# Editing a minibinder against cyclic pyranopterin monophosphate synthase

The binder covers a patch of cyclic pyranopterin monophosphate synthase made up of a helical face and a neighbouring strand. The helix presents nonpolar side chains flanked by arginine and lysine, while the strand offers backbone groups and an aspartate. All structures and binding effects described here are computed, and none is measured.

Target sequence: MAKKEPILTHFDHQGNARMVDVSAKGETVRRACARGVISMSARAYEMVRAGSIKKGDVLGVARIAGIMAAKKVDQLIPLCHPLAITGIDILFTLLDDKQAIEIEATVGITGKTGVEMEALTAVSVSALTIYDMCKAVDKEMVISDIYLLKKSGGKSGDFLRGQRKTTPDQFGNSPPER

Starting binder, 77 residues: DDDDDSEETEADRKLRRVLSRVLKKHYGLTDEQIDVLFPKKGGWRSEMRMVGRDVLKANPSDLTDEEKKIIREFVSQ

In silico complex, binder last:
């Protein structure tokens, strides 16, 4: 019965690219939450922290960029449906001990398709915007750990990823410990 | 009712105008980009609240006291 390998959903039986057809699905309330990190030098980190208060709002610009990107995913990812998201929340957490900024985006929709790509794109473009605004000071910043934290409301059920701790993976997804 | 599809009040229109002006002047956004952020139908109240808080924190020099009041009143809802 279930002997077939899963196939990629964005291709037809002849291998031509196509959007996934969702016209038969019912609408549900759906949410997705994604996370990412940008790490930097002490100097760049202090400029972001100081700018968030007084000298140019790096994080404010990054939030705007992430919001806009989440609403334009169909223009960036060729086979994604255009979606009218119902809301987005982008949270920045300044990690002083790591000289890094954690970015978390939560996106909601009432619709037929989940919003995982919108959440991931919001995080990604927010991080790129921080990079762009700080690159004169630090060209070695690293954008990392972009992944889906959770999703809910879809027909395939909810998803919840383990936290940053090295949760036991079923098949070596996280490197173990020491 | 807290639906973001609620009818836009005159106070909401004033807020949209204030935030749009600030975003164009200080953040360099086009009218098209602002329409992406704050669509006319649904999905704009939470975005305006987040952007409004950012604008108050950044405190651009040409933000008048009346404009600050408009933003503060909306954000505190």
């Amino acid at each position: 019965m279930a002997k077939k390998e899963p196939i990629l959903t964005h291709f037809d039986h002849q291998g031509n690219a196509r959007m996934v057809d969702v016209s038969a699905k019912g609408e549900t309330v759906r949410r997705a939450c994604a996370r990412g990190v940008i790490s930097m030098s002490a100097r760049a980190y202090e400029m972001v922290r100081a700018g968030s208060i007084k000298k140019g709002d790096v994080l404010g610009v990054a939030r705007i960029a992430g919001i806009m990107a989440a609403k334009k995913v169909d223009q960036l990812i060729p086979l994604c449906h255009p979606l009218a998201i119902t809301g987005i929340d982008i949270l920045f957490t300044l990690l002083d001990d790591k000289q890094a900024i954690e970015i978390e985006a939560t996106v909601g929709i009432t619709g037929k398709t989940g919003v995982e790509m919108e959440a991931l794109t919001a995080v990604s473009v927010s991080a790129l915007t921080i990079y762009d605004m700080c690159k004169a000071v630090d060209k070695e910043m690293v954008i990392s750990d972009i992944y889906l934290l959770k999703k809910s409301g879809g027909k395939s059920g909810d998803f919840l990823r383990g936290q940053r701790k090295t949760t036991p993976d079923q098949f070596g997804n996280s490197p173990p410990e020491r | 009712d807290d639906d973001d599809d609620s009818e836009e009040t005159e106070a909401d229109r004033k807020l949209r105008r204030v935030l749009s002006r600030v975003l164009k002047k200080h953040y360099g956004l086009t009218d098209e980009q602002i329409d992406v952020l704050f669509p006319k139908k649904g999905g704009w109240r939470s975005e305006m609240r987040m952007v409004g808080r950012d604008v108050l924190k950044a405190n651009p020099s040409d933000l008048t006291d009346e404009e600050k009041k408009i933003i503060r009143e909306f954000v505190s809802q």

In the starting model, binder Y27 lies against target V61 and I64 and hydrogen-bonds to target D57. The binder's helix 2 covers the region around target M68 and K71, and its helix 3 runs past target R63 and I88. Each round edits the parent, the best binder found so far.

## Round 1: V36I and L37D

Both edits lie in helix 2. Binder V36 touches target M68, K71 and K72, binder L37 touches target I64, I67 and M68, and both form backbone hydrogen bonds with target K71. With these edits, predicted affinity falls sharply. No reliable binding arrangement emerges, and the parent stays. Burying a carboxylate among nonpolar side chains is a plausible cost, although the bulkier isoleucine may contribute.

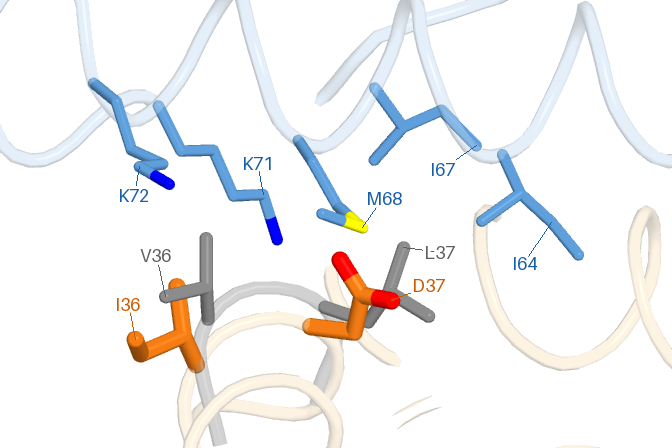
V36I and L37D overlaid on the parent's pose near target I64, I67, M68, K71 and K72, with old side chains gray, new ones orange and target residues blue. Dashes in these pictures mark polar contacts in a single prediction; the description keeps to bonds found in a majority of the models.

## Round 2: Q33N and E47L

Binder Q33, in helix 2, rests against target M68. Binder E47, in helix 3, contacts target I67 and I88 and forms a salt bridge with target K71. With Q33N and E47L in place, the binder is predicted to underperform the parent by a wide margin. Its placement is uncertain, and the edits are dropped. Leucine cannot pair with lysine and asparagine has less reach than glutamine, so either could be responsible.

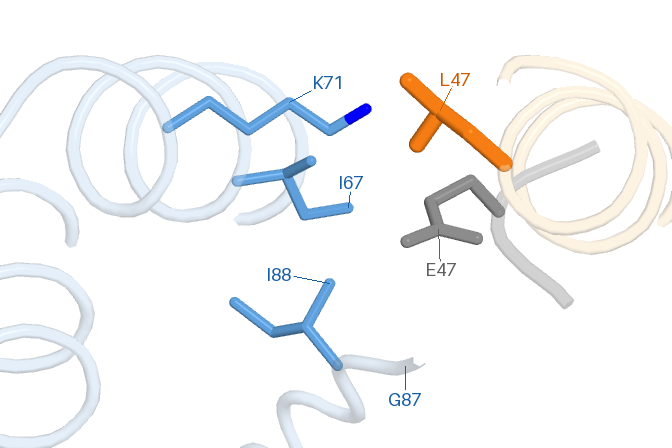
E47L with target I67, K71, G87 and I88.

## Round 3: S46R and S76A

Binder S46, in helix 3, only grazes target G87 and I88, while binder S76, in helix 4, has no lasting target contact. In terms of predicted binding, the pair is an improvement, and the variant becomes the parent.

The new R46 lies against target G87 and I88, and binder L29 gains contact with target I64. A76 stays clear of the target. Arginine's longer reach probably helps despite the nearby positive charge of target R31, although the edits are not tested separately.

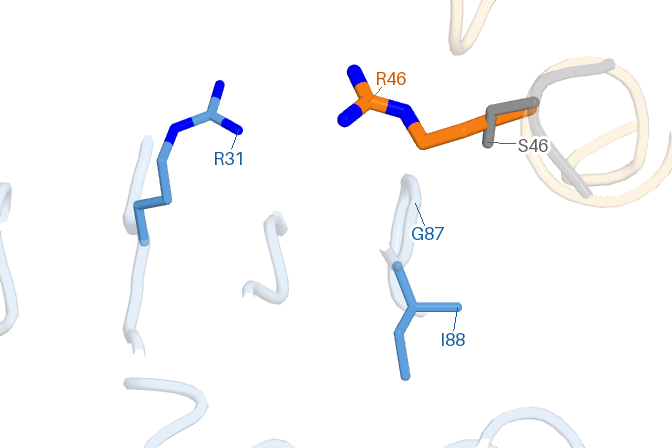
S46R with target R31, G87 and I88.

## Round 4: D54S

Binder D54, in helix 3, sits against target R63 and forms a salt bridge with it. When serine replaces it, predicted affinity drops steeply. The model no longer settles on a position for the binder, and the edit is discarded. Serine is short and neutral, so this single change suggests that the charge pair is an important anchor.

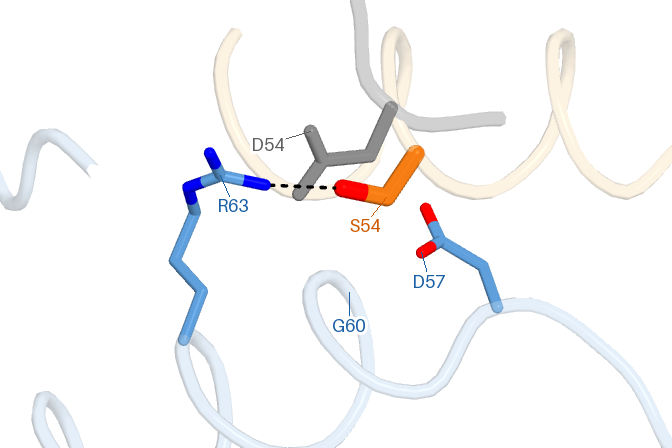
D54S with target D57, G60 and R63.

## Round 5: L37M and D54Y

Binder L37 covers target I64, I67 and M68, and binder D54 pairs with target R63. With methionine and tyrosine in their places, the binder is predicted to do far worse than the parent, which stays. No dependable pose is found. Losing the carboxylate could be enough, as in round 4, so the result says little about methionine.

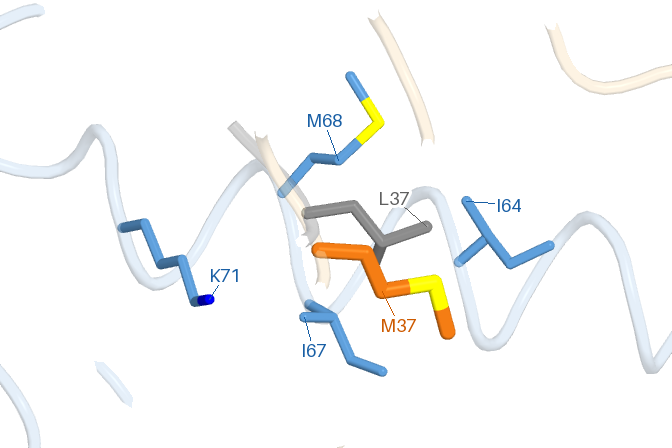
L37M with target I64, I67, M68 and K71.

## Round 6: M50Y and A58S

Both positions lie in helix 3, where binder M50 contacts target R63, I67 and D89, and binder A58 touches target I53. For predicted binding, the pair is a large step backward and is not kept. The complex is too uncertain to assign contacts. A rigid ring may fit poorly between the target's helix and strand, but an effect of the serine cannot be excluded.

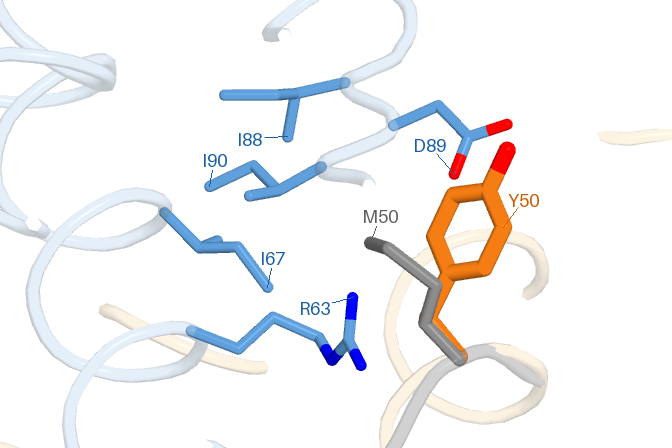
M50Y overlaid on the parent's pose near target R63, I67, I88, D89 and I90.

## Round 7: D2P and R46A

Binder D2 is a loop residue with no persistent target contact, whereas binder R46 rests against target G87 and I88. These edits lower predicted affinity, and the parent is retained.

Neither P2 nor A46 holds a contact. Binder Y27 also loses target G60, and binder L29 loses target I64. Alanine probably cannot reach the strand, which would agree with round 3, though the proline is not tested alone.

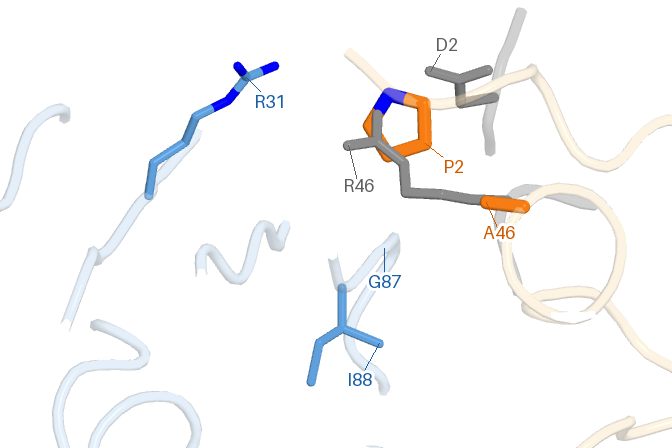
R46A and D2P, with target R31, G87 and I88.

## Round 8: L37N and P60A

Binder L37 meets target I64, I67 and M68, and binder P60, in a loop, touches target I53. With L37N and P60A in place, the binder roughly matches the parent in predicted binding, and the parent stays.

N37 keeps only target M68 and the backbone hydrogen bond to target K71, while A60 makes no regular contact. Binder V36 loses its packing against target M68 and K72, but binder L23 and F38 pick up target I64 and I67, respectively. This repacking may offset the losses, so leucine is not the only workable residue at position 37.

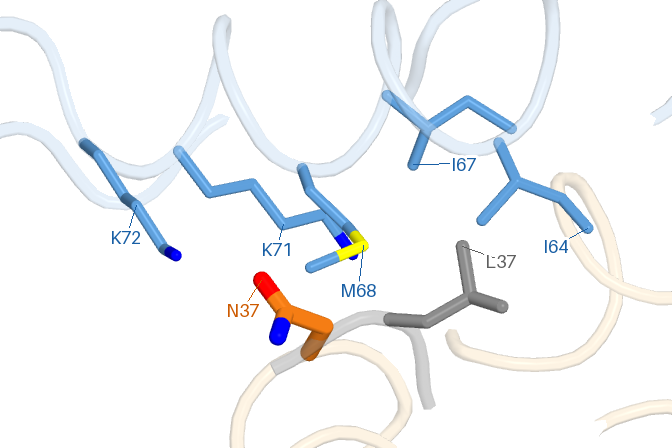
L37N with target I64, I67, M68, K71 and K72.

## Round 9: L23V and D54N

Binder L23, in helix 1, brushes target I64, and binder D54 forms the salt bridge with target R63. In predicted binding, L23V with D54N is a major setback and is rejected. The binder has no well-defined position. Asparagine keeps roughly the shape of aspartate without its charge, which again points to the salt bridge, although the shorter valine may also matter.

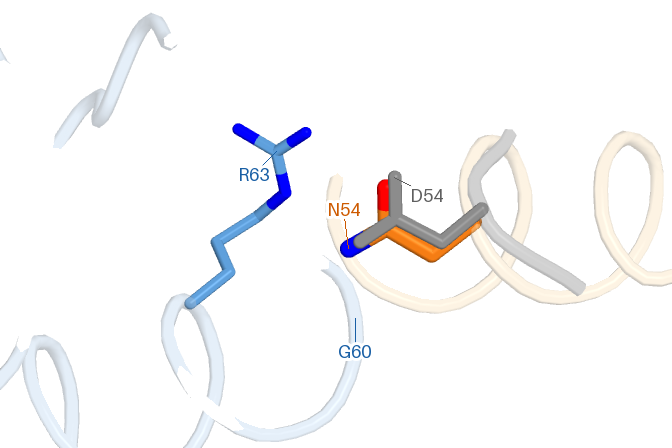
D54N overlaid on the parent's pose near target G60 and R63.

## Round 10: R46E

Binder R46 contacts target G87 and I88, close to the like charge of target R31. With its charge reversed, predicted affinity falls sharply. No trustworthy pose results, and arginine stays. Glutamate might seem a natural partner for target R31, but the same strand region carries the acidic target D89, and repulsion there may outweigh any attraction.

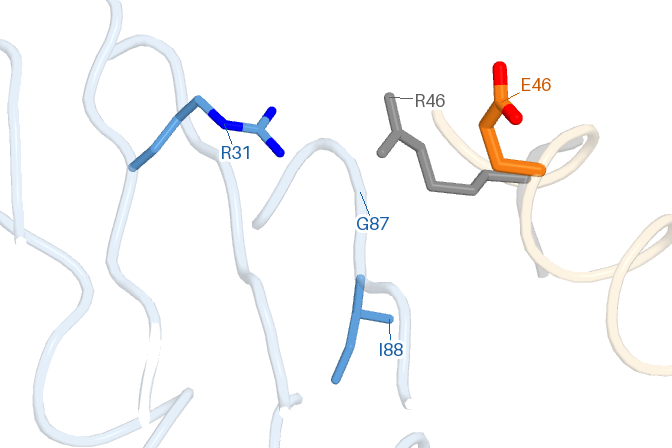
R46E with target R31, G87 and I88.

## Round 11: D54K and A58Q

In helix 3, binder D54 pairs with target R63 and binder A58 touches target I53. With lysine and glutamine installed, the binder is predicted to fall far short of the parent. Its placement is unresolved, and neither edit is kept. Lysine would face target R63 with a like charge, a probable penalty that obscures any effect of the larger glutamine.

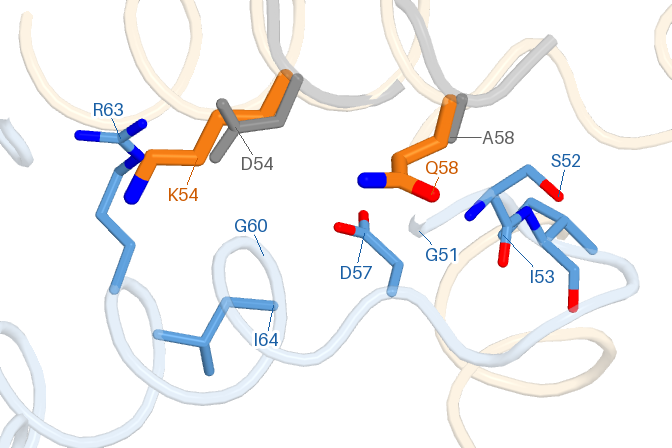
D54K and A58Q overlaid on the parent's pose near target G51, S52, I53, D57, G60, R63 and I64.

## Round 12: L37M and M50E

Binder L37 lies over target I64, I67 and M68, while binder M50 touches target R63, I67 and D89. For predicted binding, this pair is a large step backward, and the parent stands. The model gives no reliable complex. Glutamate may be repelled by target D89, but L37M again appears with another edit, so its share is unknown.

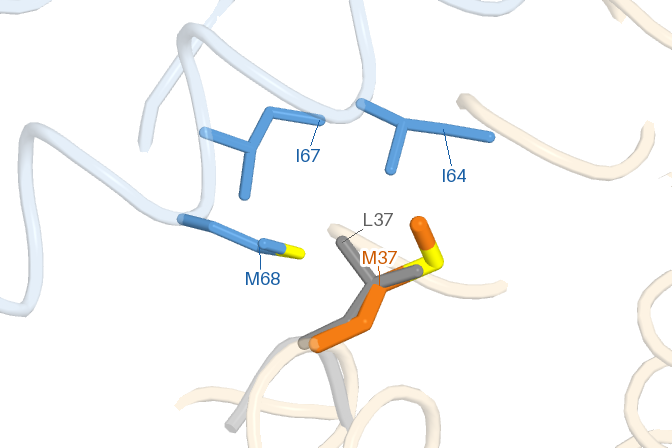
L37M overlaid on the parent's pose near target I64, I67 and M68.

## Round 13: L15M and H26R

Both edits lie in helix 1, where binder L15 has no lasting target contact and binder H26 touches target I53. Predicted affinity rises, and the variant becomes the parent.

Neither M15 nor R26 makes a persistent contact. Binder L23 now rests against target I64, while binder Y27 loses target G60 and binder L29 loses target I64. These shifts do not explain the gain, and neither edit can be credited alone.

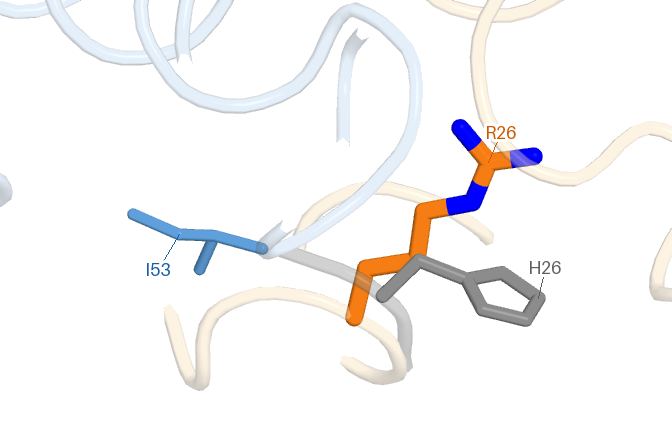
H26R with target I53.

## Round 14: Q33E and M50H

Binder Q33 touches target M68, and in this parent binder M50 contacts target R63 and D89. With Q33E and M50H in place, the binder is predicted to underperform the parent badly. No clear pose emerges, and both edits are dropped. A charge beside target M68 could be costly, as could a ring at position 50, where tyrosine also appears in a poorly performing pair.

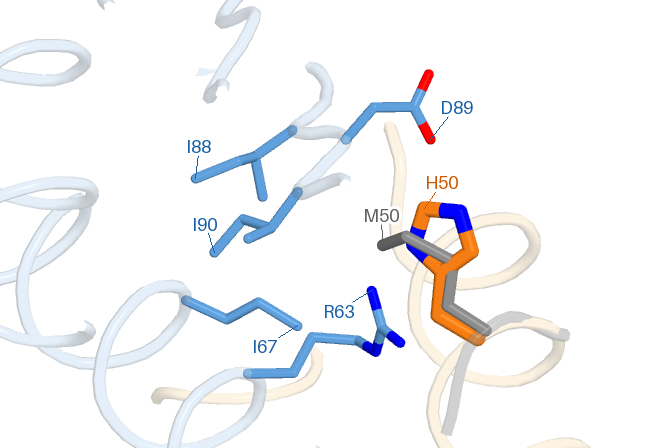
M50H overlaid on the parent's pose near target R63, I67, I88, D89 and I90.

## Round 15: L23F and L37Q

Binder L23 and L37 both touch target I64, and the latter also covers target I67 and M68. In predicted binding, the pair is far inferior to the parent and is set aside. Its contacts cannot be assigned with confidence. Phenylalanine may crowd target I64, or glutamine may fit poorly. Polarity alone is an unlikely explanation, since asparagine is tolerated in round 8.

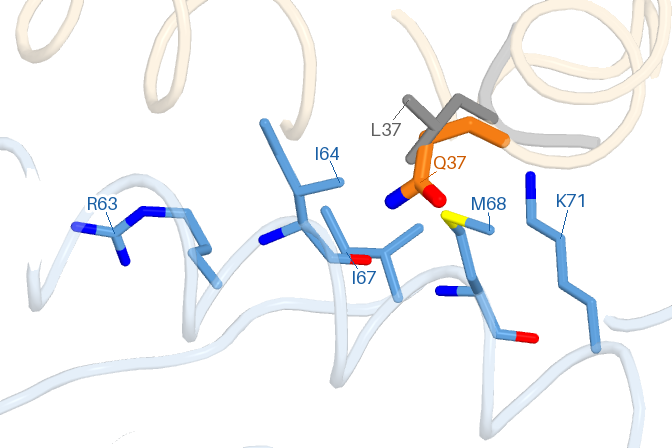
L37Q overlaid on the parent's pose near target R63, I64, I67, M68 and K71.

## Round 16: M50Q

Binder M50 lies between target R63 on the helix and target D89 on the strand. With glutamine in its place, predicted affinity rises, and the edit is carried forward.

Q50 keeps contact with target R63 and forms hydrogen bonds with target D89 and the backbone of target I88 and I90. A flexible, neutral amide can both donate and accept hydrogen bonds, which probably suits the strand edge better than methionine does. It also avoids the charge of glutamate and the rigid rings of tyrosine and histidine.

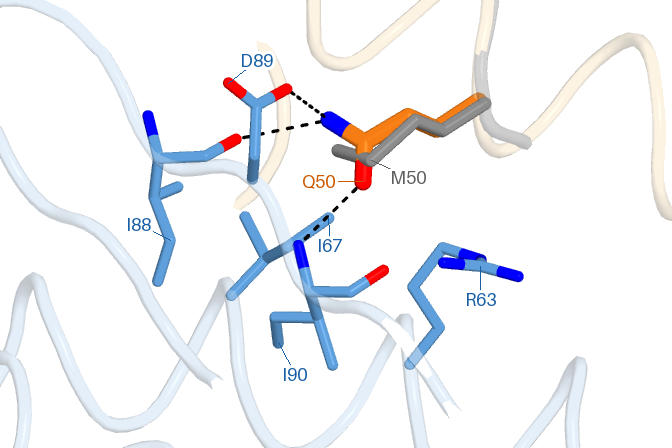
M50Q with target R63, I67, I88, D89 and I90.

## Round 17: Q33T and R46L

Binder Q33 touches target M68, and binder R46, still near target R31, now forms a salt bridge with target D89. With Q33T and R46L in place, the binder is predicted to do much worse than the parent, which stays.

T33 keeps target M68, but L46 only skims target I88. The salt bridge is gone, and binder Q50 loses its hydrogen bond to target D89, although binder L29 regains target I64. The weakened hold on target D89 is the likelier cause, in line with the other replacements of binder R46.

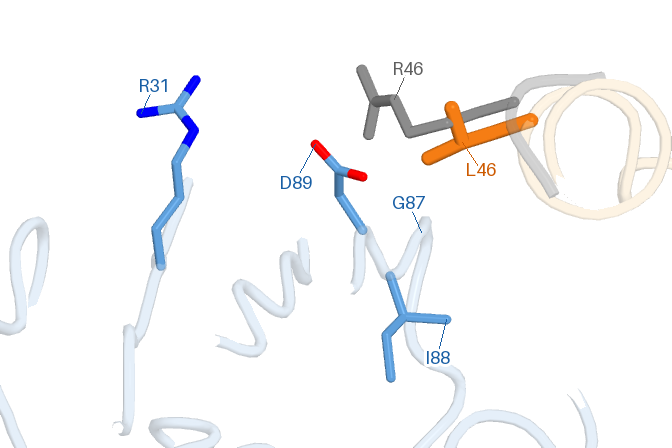
R46L with target R31, G87, I88 and D89.

## Round 18: D54T

Binder D54 contacts target G60 and R63, forming a salt bridge with the arginine. In terms of predicted binding, D54T is a large step backward and is not adopted.

T54 keeps target G60 and hydrogen-bonds to target R63. Binder E47 gains a salt bridge with target K71, but binder V36 loses its backbone hydrogen bond to that lysine, and binder Q50 loses its bond to target D89. A neutral hydrogen bond appears to be a poor substitute for the charge pair at position 54.

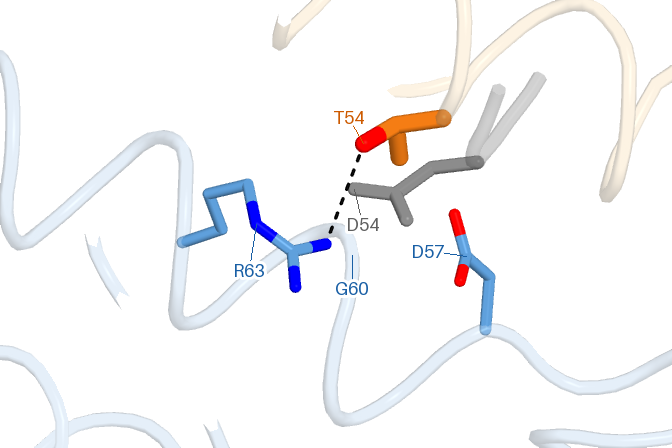
D54T with target D57, G60 and R63.

## The best design

The best design comes from round 16 and carries L15M, H26R, S46R, M50Q and S76A. It is predicted to bind far better than the starting binder, with a confidently modelled interface.

Final sequence: DDDDDSEETEADRKMRRVLSRVLKKRYGLTDEQIDVLFPKKGGWRREMRQVGRDVLKANPSDLTDEEKKIIREFVAQ

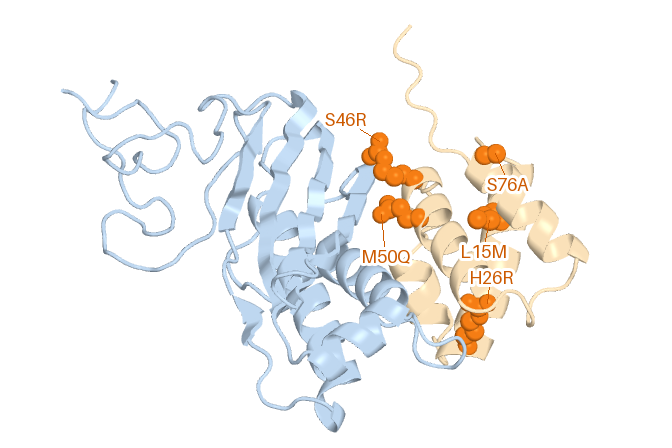
The final complex, with the target pale blue, the binder pale orange and side chains that differ from the start as orange spheres.

## What the target wants from a binder

The predictions favor polar anchors on helix 3. Binder position 54 calls for aspartate opposite target R63, since every variant replacing it is predicted to bind far worse. Position 50 does best with glutamine, which bonds to the strand at target I88, D89 and I90. Position 46 favors arginine, which reaches target D89 despite the nearby target R31. Binder E47 adds a hydrogen bond to the backbone of target I88.

Beside these anchors, the models favor mostly nonpolar cover for target V61, I64, I67 and M68, supplied by binder L23, Y27, V36, L37 and V51, with binder Q33 also against target M68. Binder V36 and L37 hold target K71 through backbone hydrogen bonds. Side-chain preferences here are less certain because none of these positions is edited alone.

The clearest changes to avoid are loss of the charge at binder position 54 and glutamate at 46. Paired edits also argue, less firmly, against alanine or leucine at 46, rings or an acid at 50, leucine at 47 and aspartate at 37.